# Side-chain replacements in a nanobody against ribosomal protein uL18

The starting design was a nanobody (VHH) modelled against two helical stretches of the large ribosomal subunit protein uL18 and the loops that follow them. Binding was never measured; all structures and effects here are computed predictions.

Target sequence: MKSTRKSATQRRHRRLRRHLSGTSERPRLAVFRSNDHIYAQVIDDVAQHTLAAASTLDPDLKKSLSSTATQEASAEVGKLVAQRAIAKGINQVVFDRGGKLYHGRVKALAEAAREAGLNF

Starting nanobody: QVQLVESGGGLVQAGGSLRLSCAASGFTDGITYMGWYRQAPGKQRELVAAIFRDGVTVYADFVEGRFTISRGNAKNTVYLQMNSLSVEDTAVYYCATNARIGPDYRRLYWGQGTQVTVSS

Predicted structure:
């Protein structure tokens, strides 16, 4: 039986995450990208808590964006998740690109998060 | 290097108000946000409020609308207006800034701190 591309991505993501773990002092900034949307979470893996999150489904972003699948939309998600993380006192994270290449929408998200003040 | 100078702390009765000030000097071009943290005896340092380069403000949940962060005309000065103070707000308050140090690296800089003591 052939695995789907989504299944193969999930297996690769799990192996990478085994070497990238977030703590309360330096949570994991995890990115999940679908065809139409991008999602970011800041996760304390020890406590199994999501400390902050943002996505192109957030109502304020969705109404101001012409498209959810662009690098501009991804930058807005990165900025928003970083500001929400900083509001919780989080200044540094470990970046987890979810098995995706550091390019395009993932890169735009990460760079906007850094510009908003997250250290990674 | 960035240098931060706080002022405005002191002793105040519960229900009272204080206004904290912080001025940044030195290499300020890389600042992404400025803000206030606090540390009570025996507790960890925690975010109180921050203001980002684009003017967006964030507050810790415990602020509950009582404090307001703002930026002075000089851009490198921030204020924290603290109203409706309670004894639980007693702490050393630190001005902090996140600033670019290298191509992909940011660092928090801290002031010396100013004591806020709220008596009942």
């Amino acid at each position: 039986m052939k695995s789907t591309r989504k299944s193969a991505t999930q297996r690769r993501h799990r192996r990478l995450r085994r070497h990238l773990s977030g703590t309360s002092e330096r949570p994991r900034l995890a990115v999940f990208r679908s065809n139409d949307h991008i999602y970011a979470q800041v996760i304390d893996d020890v406590a199994q808590h999501t400390l902050a999150a943002a996505s192109t489904l957030d109502p304020d972003l969705k109404k101001s964006l012409s498209s959810t699948a662009t690098q501009e939309a991804s930058a807005e998600v990165g900025k928003l998740v970083a500001q929400r993380a900083i509001a919780k006192g989080i200044n540094q994270v470990v970046f987890d690109r979810g098995g995706k290449l550091y390019h395009g929408r993932v890169k735009a998200l990460a760079e906007a998060a850094r510009e908003a003040g997250l250290n990674f | 290097q960035v240098q931060l100078v706080e002022s405005g702390g002191g002793l105040v009765q519960a229900g009272g108000s204080l206004r904290l000030s912080c001025a940044a000097s030195g290499f300020t071009d890389g600042i992404t946000y400025m803000g206030w943290y606090r540390q009570a005896p025996g507790k960890q340092r925690e975010l109180v409020a921050a203001i980002f380069r684009d003017g967006v403000t964030v507050y810790a949940d415990f602020v509950e609308g009582r404090f307001t962060i703002s930026r002075g005309n000089a851009k490198n000065t921030v204020y924290l207006q603290m109203n409706s103070l309670s004894v639980e707000d007693t702490a050393v308050y630190y001005c902090a800034t996140n600033a670019r140090i290298g191509p992909d690296y940011r660092r928090l800089y801290w002031g010396q701190g100013t004591q806020v003591t709220v008596s009942s």

Numbering runs sequentially along each chain, without an antibody scheme. The binder's CDR2 lay along the first helix, with Phe52, Val56 and Val58 covering target Gln83, Ile86 and Ala87, and Asp54 pairing with target Lys79. CDR1 rested on target Ile86 and Gly117. In CDR3, Arg100 and Arg106 formed salt bridges with target Glu115, while Asn98 met target Gly117. The binder's Tyr33, Tyr37 and Leu108 gathered around target Asn91. This design served as the first lead.

## T32E

The binder bearing T32E underperformed the starting design in the prediction. Thr32 in CDR1 had rested against target Gly117, whereas the glutamate variant could not be placed reliably. A carboxylate may be unwelcome so near target Glu115.

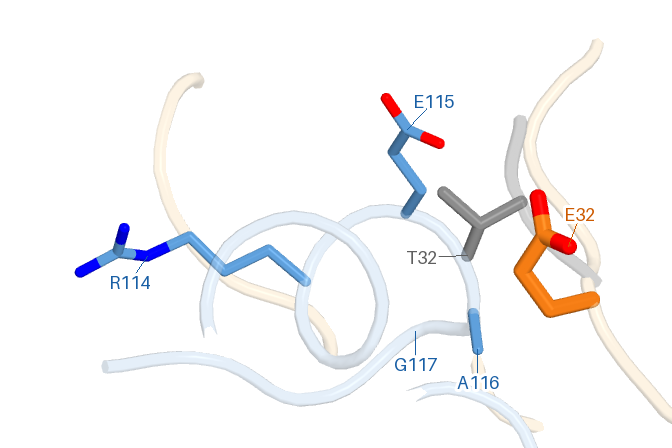
T32E beside target Glu115 and Gly117, with the old side chain gray, the new one orange and target residues blue. Throughout, dashed lines are the polar contacts of just the one model drawn; a bond that most other predictions lack is treated as absent in the text.

## Y33F/F52M/R106E

Y33F/F52M/R106E was predicted to reduce affinity relative to the current lead, and gave no trustworthy pose. It removed the Tyr33 hydroxyl, the likely partner of target Asn91, and the Phe52 ring from target Gln83 and Ile86. It also reversed a charge facing target Glu115. Any of these could have contributed.

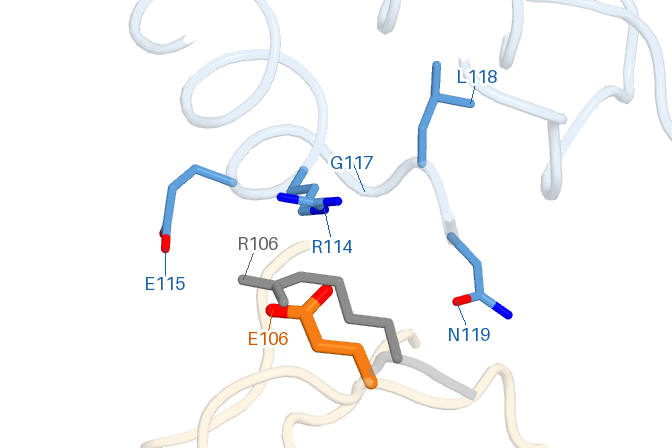
R106E laid onto the earlier pose, near target Arg114, Glu115 and Asn119.

## F52Y

With F52Y, binding would probably be compromised. The CDR2 phenylalanine had lain against target Gln83 and Ile86, and adding a hydroxyl left the docking uncertain. Perhaps that group lacked either room or a hydrogen-bond partner.

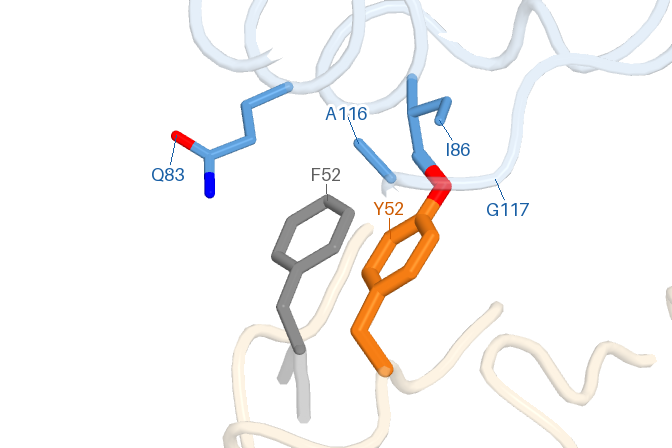
F52Y with target Gln83, Ile86, Ala116 and Gly117.

## Y105G

With Y105G, predicted binding held steady. Tyr105 in CDR3 had only grazed target Asn119, and glycine made no lasting contact, so the ring apparently contributed little. The replacement was not kept.

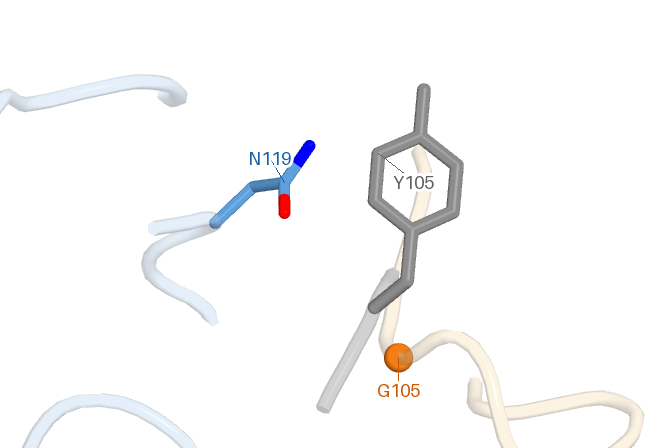
Y105G beside target Asn119.

## Y33N

The design bearing Y33N outperformed the current lead in the model and took its place. The CDR1 tyrosine had touched target Ile86 and Gly117 and hydrogen-bonded to Asn91. Asparagine instead bonded to the backbone of target Ala116, while binder Thr32 left Gly117. A short amide reaching the main chain may suit this spot better than a bulky ring.

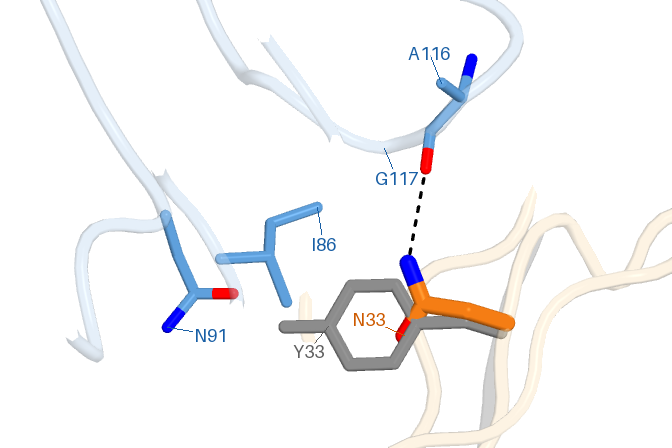
Y33N among target Ile86, Asn91, Ala116 and Gly117.

## T32L

T32L was predicted to enhance affinity greatly and was carried forward. In the current lead, Thr32 had sat against target Glu115; leucine restored the contact with Gly117. Glycine leaves its backbone exposed, and a larger nonpolar side chain plausibly covered it well. The gain came although binder Asn98 lost a hydrogen bond to target Asn119 and binder Arg106 approached the like-charged target Arg114.

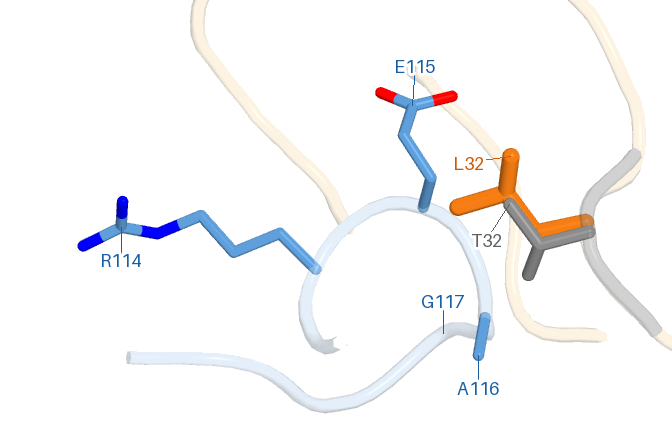
T32L beside the target stretch from Arg114 to Gly117.

## N98T

Making N98T in this lead would probably impair binding. Threonine kept the CDR3 contact with target Gly117 but lost the hydrogen bond to Asn91, presumably because its hydroxyl could not reach as far as the amide.

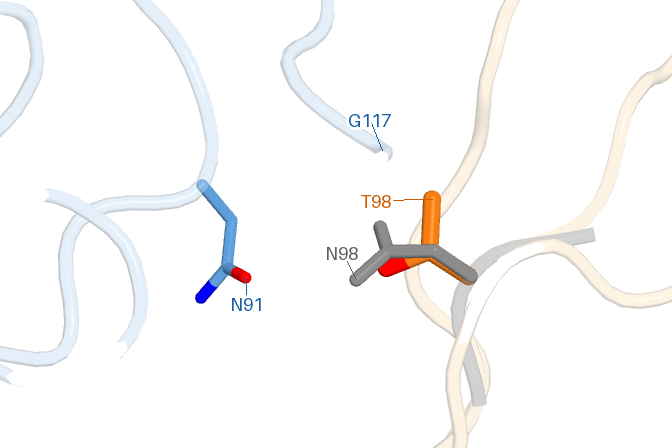
N98T with target Asn91 and Gly117.

## N98D/R100K/R106G

With N98D/R100K/R106G, computed binding weakened sharply, and no dependable pose emerged. In CDR3, Asn98 had bonded to target Asn91, both arginines had paired with target Glu115, and Arg106 had leaned on target Arg114. Removing a positive charge and adding a negative one may have spoiled the match, though the individual effects could not be separated.

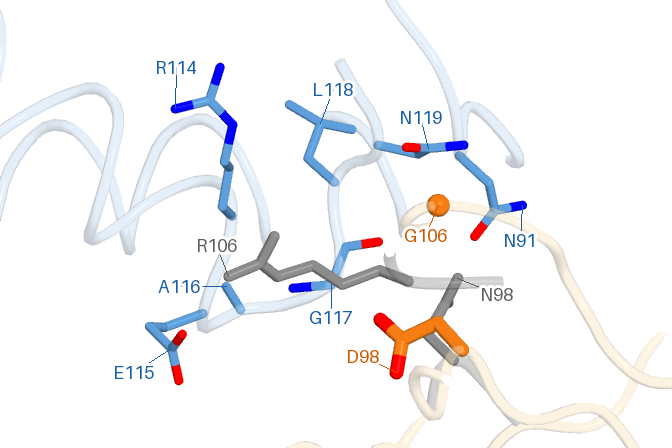
R106G and N98D laid onto the earlier pose, near target Asn91, Arg114, Glu115 and Gly117.

## D54E

The binder bearing D54E fell far below the current lead in the prediction. Asp54 in CDR2 had formed a salt bridge with target Lys79, but glutamate only brushed Lys79 and Gln83. Since the charge was unchanged, the extra methylene probably misplaced the carboxylate.

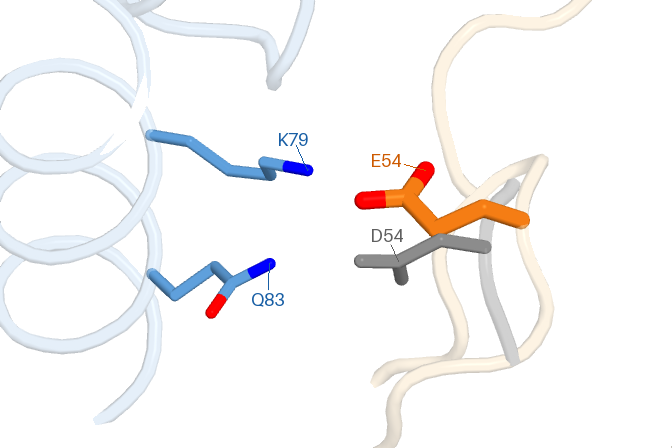
D54E beside target Lys79 and Gln83.

## D54Y

D54Y was predicted to reduce affinity severely, and the binder's placement became uncertain. A neutral ring cannot form the salt bridge to target Lys79. Taken with the glutamate result, this suggested that the position needed both negative charge and short reach.

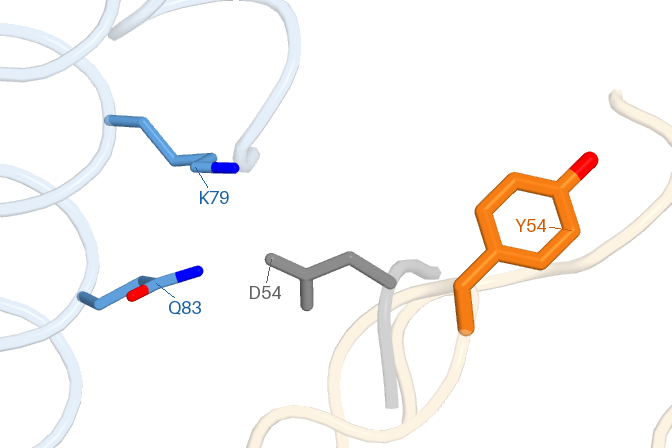
D54Y laid onto the earlier pose, with target Lys79 and Gln83.

## L108I

Binding would probably suffer from L108I. Both isomers lay against target Asn91, but with isoleucine the binder's Asn98 traded its hydrogen bond to Asn91 for one to the target's Gly117 backbone. Branching nearer the main chain may have nudged CDR3 out of its preferred arrangement.

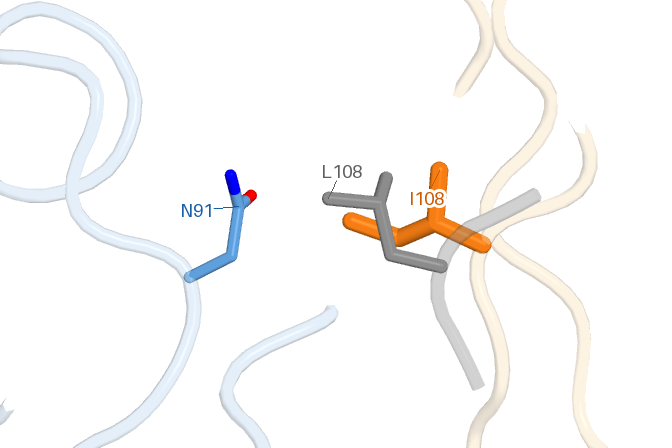
L108I beside target Asn91.

## T57A/A99L/D104Y

With T57A/A99L/D104Y, predicted binding improved, and all three replacements entered the lead. Binder positions 57 in CDR2 and 99 in CDR3 had no persistent target contact before or after. Asp104 had none either, but Tyr104 settled against target Arg114, a reasonable partner for an aromatic ring.

Binder Arg106 also escaped its close charge opposition with Arg114, gaining contacts with target Gly117 and Leu118 and a backbone hydrogen bond to Asn119. The tyrosine made the visible new contact, but the other replacements could have helped by shaping the loops.

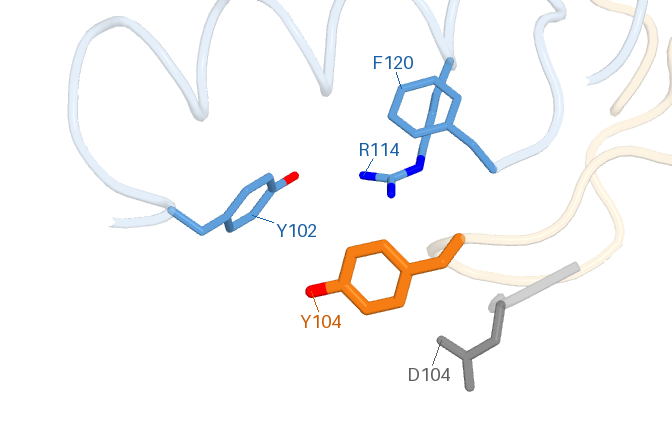
D104Y with target Tyr102, Arg114 and Phe120, the old binder laid onto the new pose.

## N98T alongside T57A/A99L/D104Y

This time the binder bearing N98T performed like the current lead in the model, and Asn98 was retained. Threonine again kept target Gly117 and gave up the bond to Asn91. Binder Leu47 gained contact with target Ile86, while binder Arg106 and Leu108 lost target Leu118 and Asn91, respectively. These shifts did not clearly explain why threonine was now tolerated.

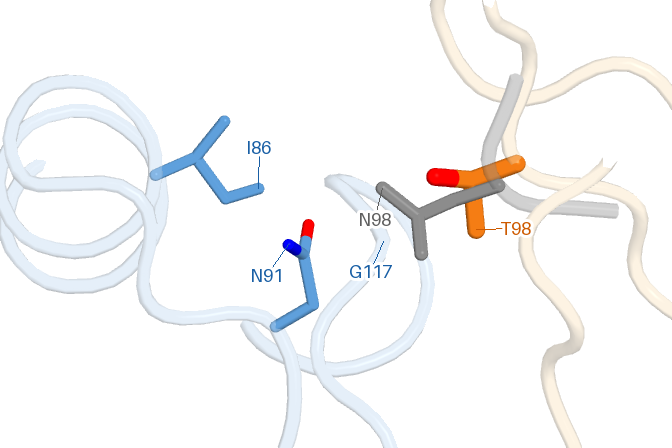
N98T with target Ile86, Asn91 and Gly117.

## L108T

L108T was predicted to cut affinity sharply. The smaller, more polar threonine scarcely reached target Asn91. Elsewhere in CDR3, Tyr104 came off target Arg114 and Arg106 off target Gly117 and Leu118, although Asn98 gained a bond to the Gly117 backbone. Leucine seemed to brace the loop as well as touch the target.

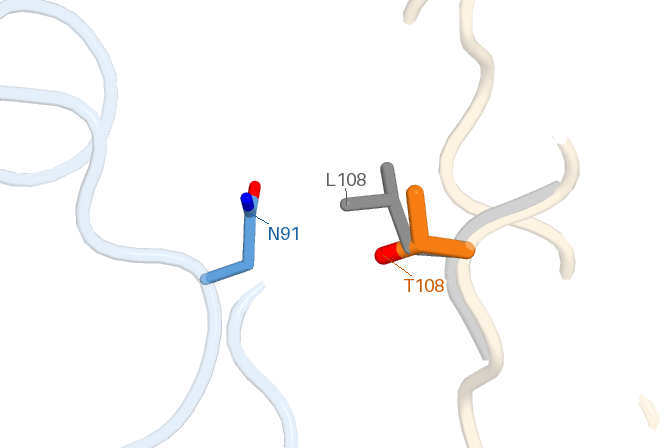
L108T beside target Asn91.

## N98R

N98R would probably compromise binding badly. Locally, arginine looked fine: it kept the bond to target Asn91 and the contact with Gly117, and added Ile86. However, binder Leu32, Arg106 and Leu108 lost their respective contacts with target Gly117, Leu118 and Asn91. The long side chain may have made room for itself at their expense.

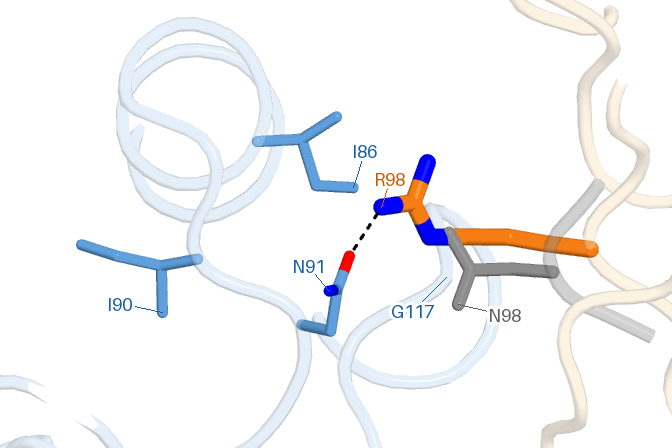
N98R among target Ile86, Ile90, Asn91 and Gly117.

## N33E/V58Q/Y104D

With N33E/V58Q/Y104D, modelled binding weakened greatly, and the complex had no convincing arrangement. Binder Asn33 had bonded to the target's Ala116 backbone, Val58 had covered target Gln83 and Ala87, and Tyr104 had met target Arg114. Added negative charge and lost nonpolar packing were both plausible causes, but no single replacement could be blamed.

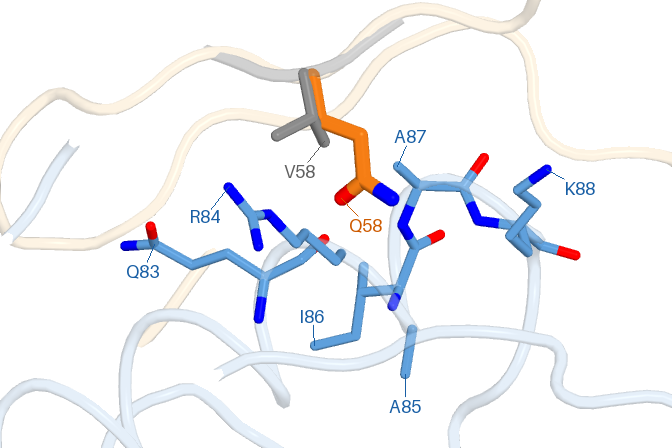
V58Q laid onto the earlier pose, along target Gln83 through Lys88.

## N33Y/V56T/L108Q

The design bearing N33Y/V56T/L108Q trailed the current lead by a wide predicted margin. Tyr33 recovered its original contacts with target Ile86, Gly117 and Asn91 in place of the Ala116 bond. Thr56 touched target Gln83 as valine had, while Gln108 only skimmed target Asn91. Binder Tyr37 and Asn98 lost their hydrogen bonds to Asn91, and Arg106 left target Gly117. Disruption around Asn91 seemed the likeliest explanation, whichever replacements caused it.

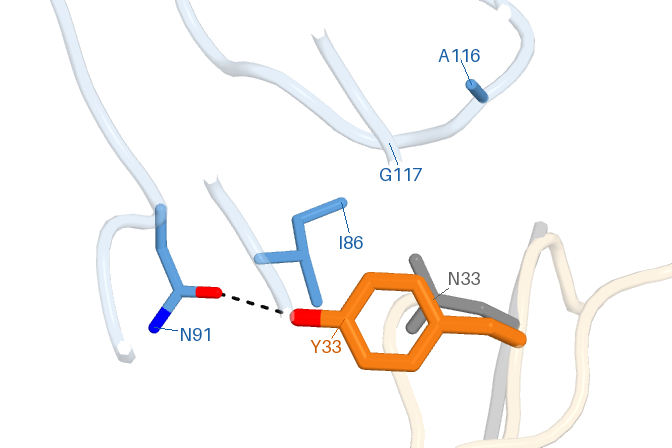
N33Y among target Ile86, Asn91, Ala116 and Gly117.

## T32L/Y33N/T57A/A99L/D104Y

The best design overall carried T32L/Y33N/T57A/A99L/D104Y. It was predicted to bind far better than the start, with a confidently modelled interface.

Final nanobody: QVQLVESGGGLVQAGGSLRLSCAASGFTDGILNMGWYRQAPGKQRELVAAIFRDGVAVYADFVEGRFTISRGNAKNTVYLQMNSLSVEDTAVYYCATNLRIGPYYRRLYWGQGTQVTVSS

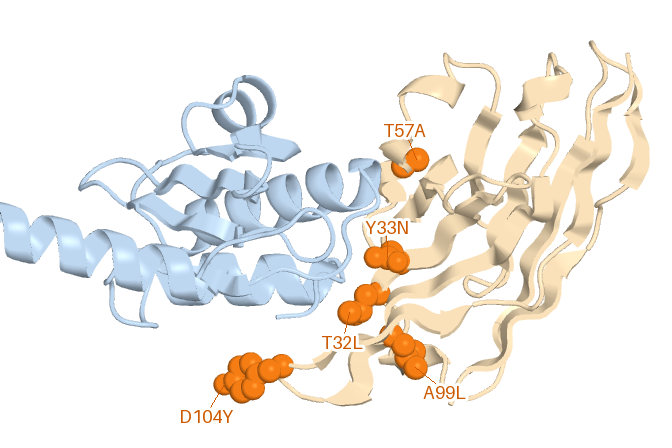
The final complex, with the target pale blue, the binder pale orange and side chains that differ from the start as orange spheres.

## What the predictions favored

Along the target helix from Lys79 to Ala87, the predictions favored a short acid at binder position 54 and an unsubstituted aromatic ring at 52, with Val56, Val58 and framework Leu47 supplying further packing. At target Ala116 and Gly117, they preferred a small amide at binder position 33 to bond with the backbone and leucine at 32 to cover it.

In the best model, target Glu115 paired with binder Arg53, Arg100 and Arg106, and target Arg114 lay against binder Tyr104, although none of these positions was tested alone. Target Asn91 was best served by hydrogen bonds from binder Tyr37 and Asn98, with Leu108 alongside. Threonine at 98 was tolerated in only one background.

The predictions argued against an acid at binder position 32, an added hydroxyl at 52, longer side chains at 54 or 98, and β-branched or polar substitutes for Leu108. Keeping a charge or adding a local contact was not enough when the geometry shifted or neighbouring residues lost their hold.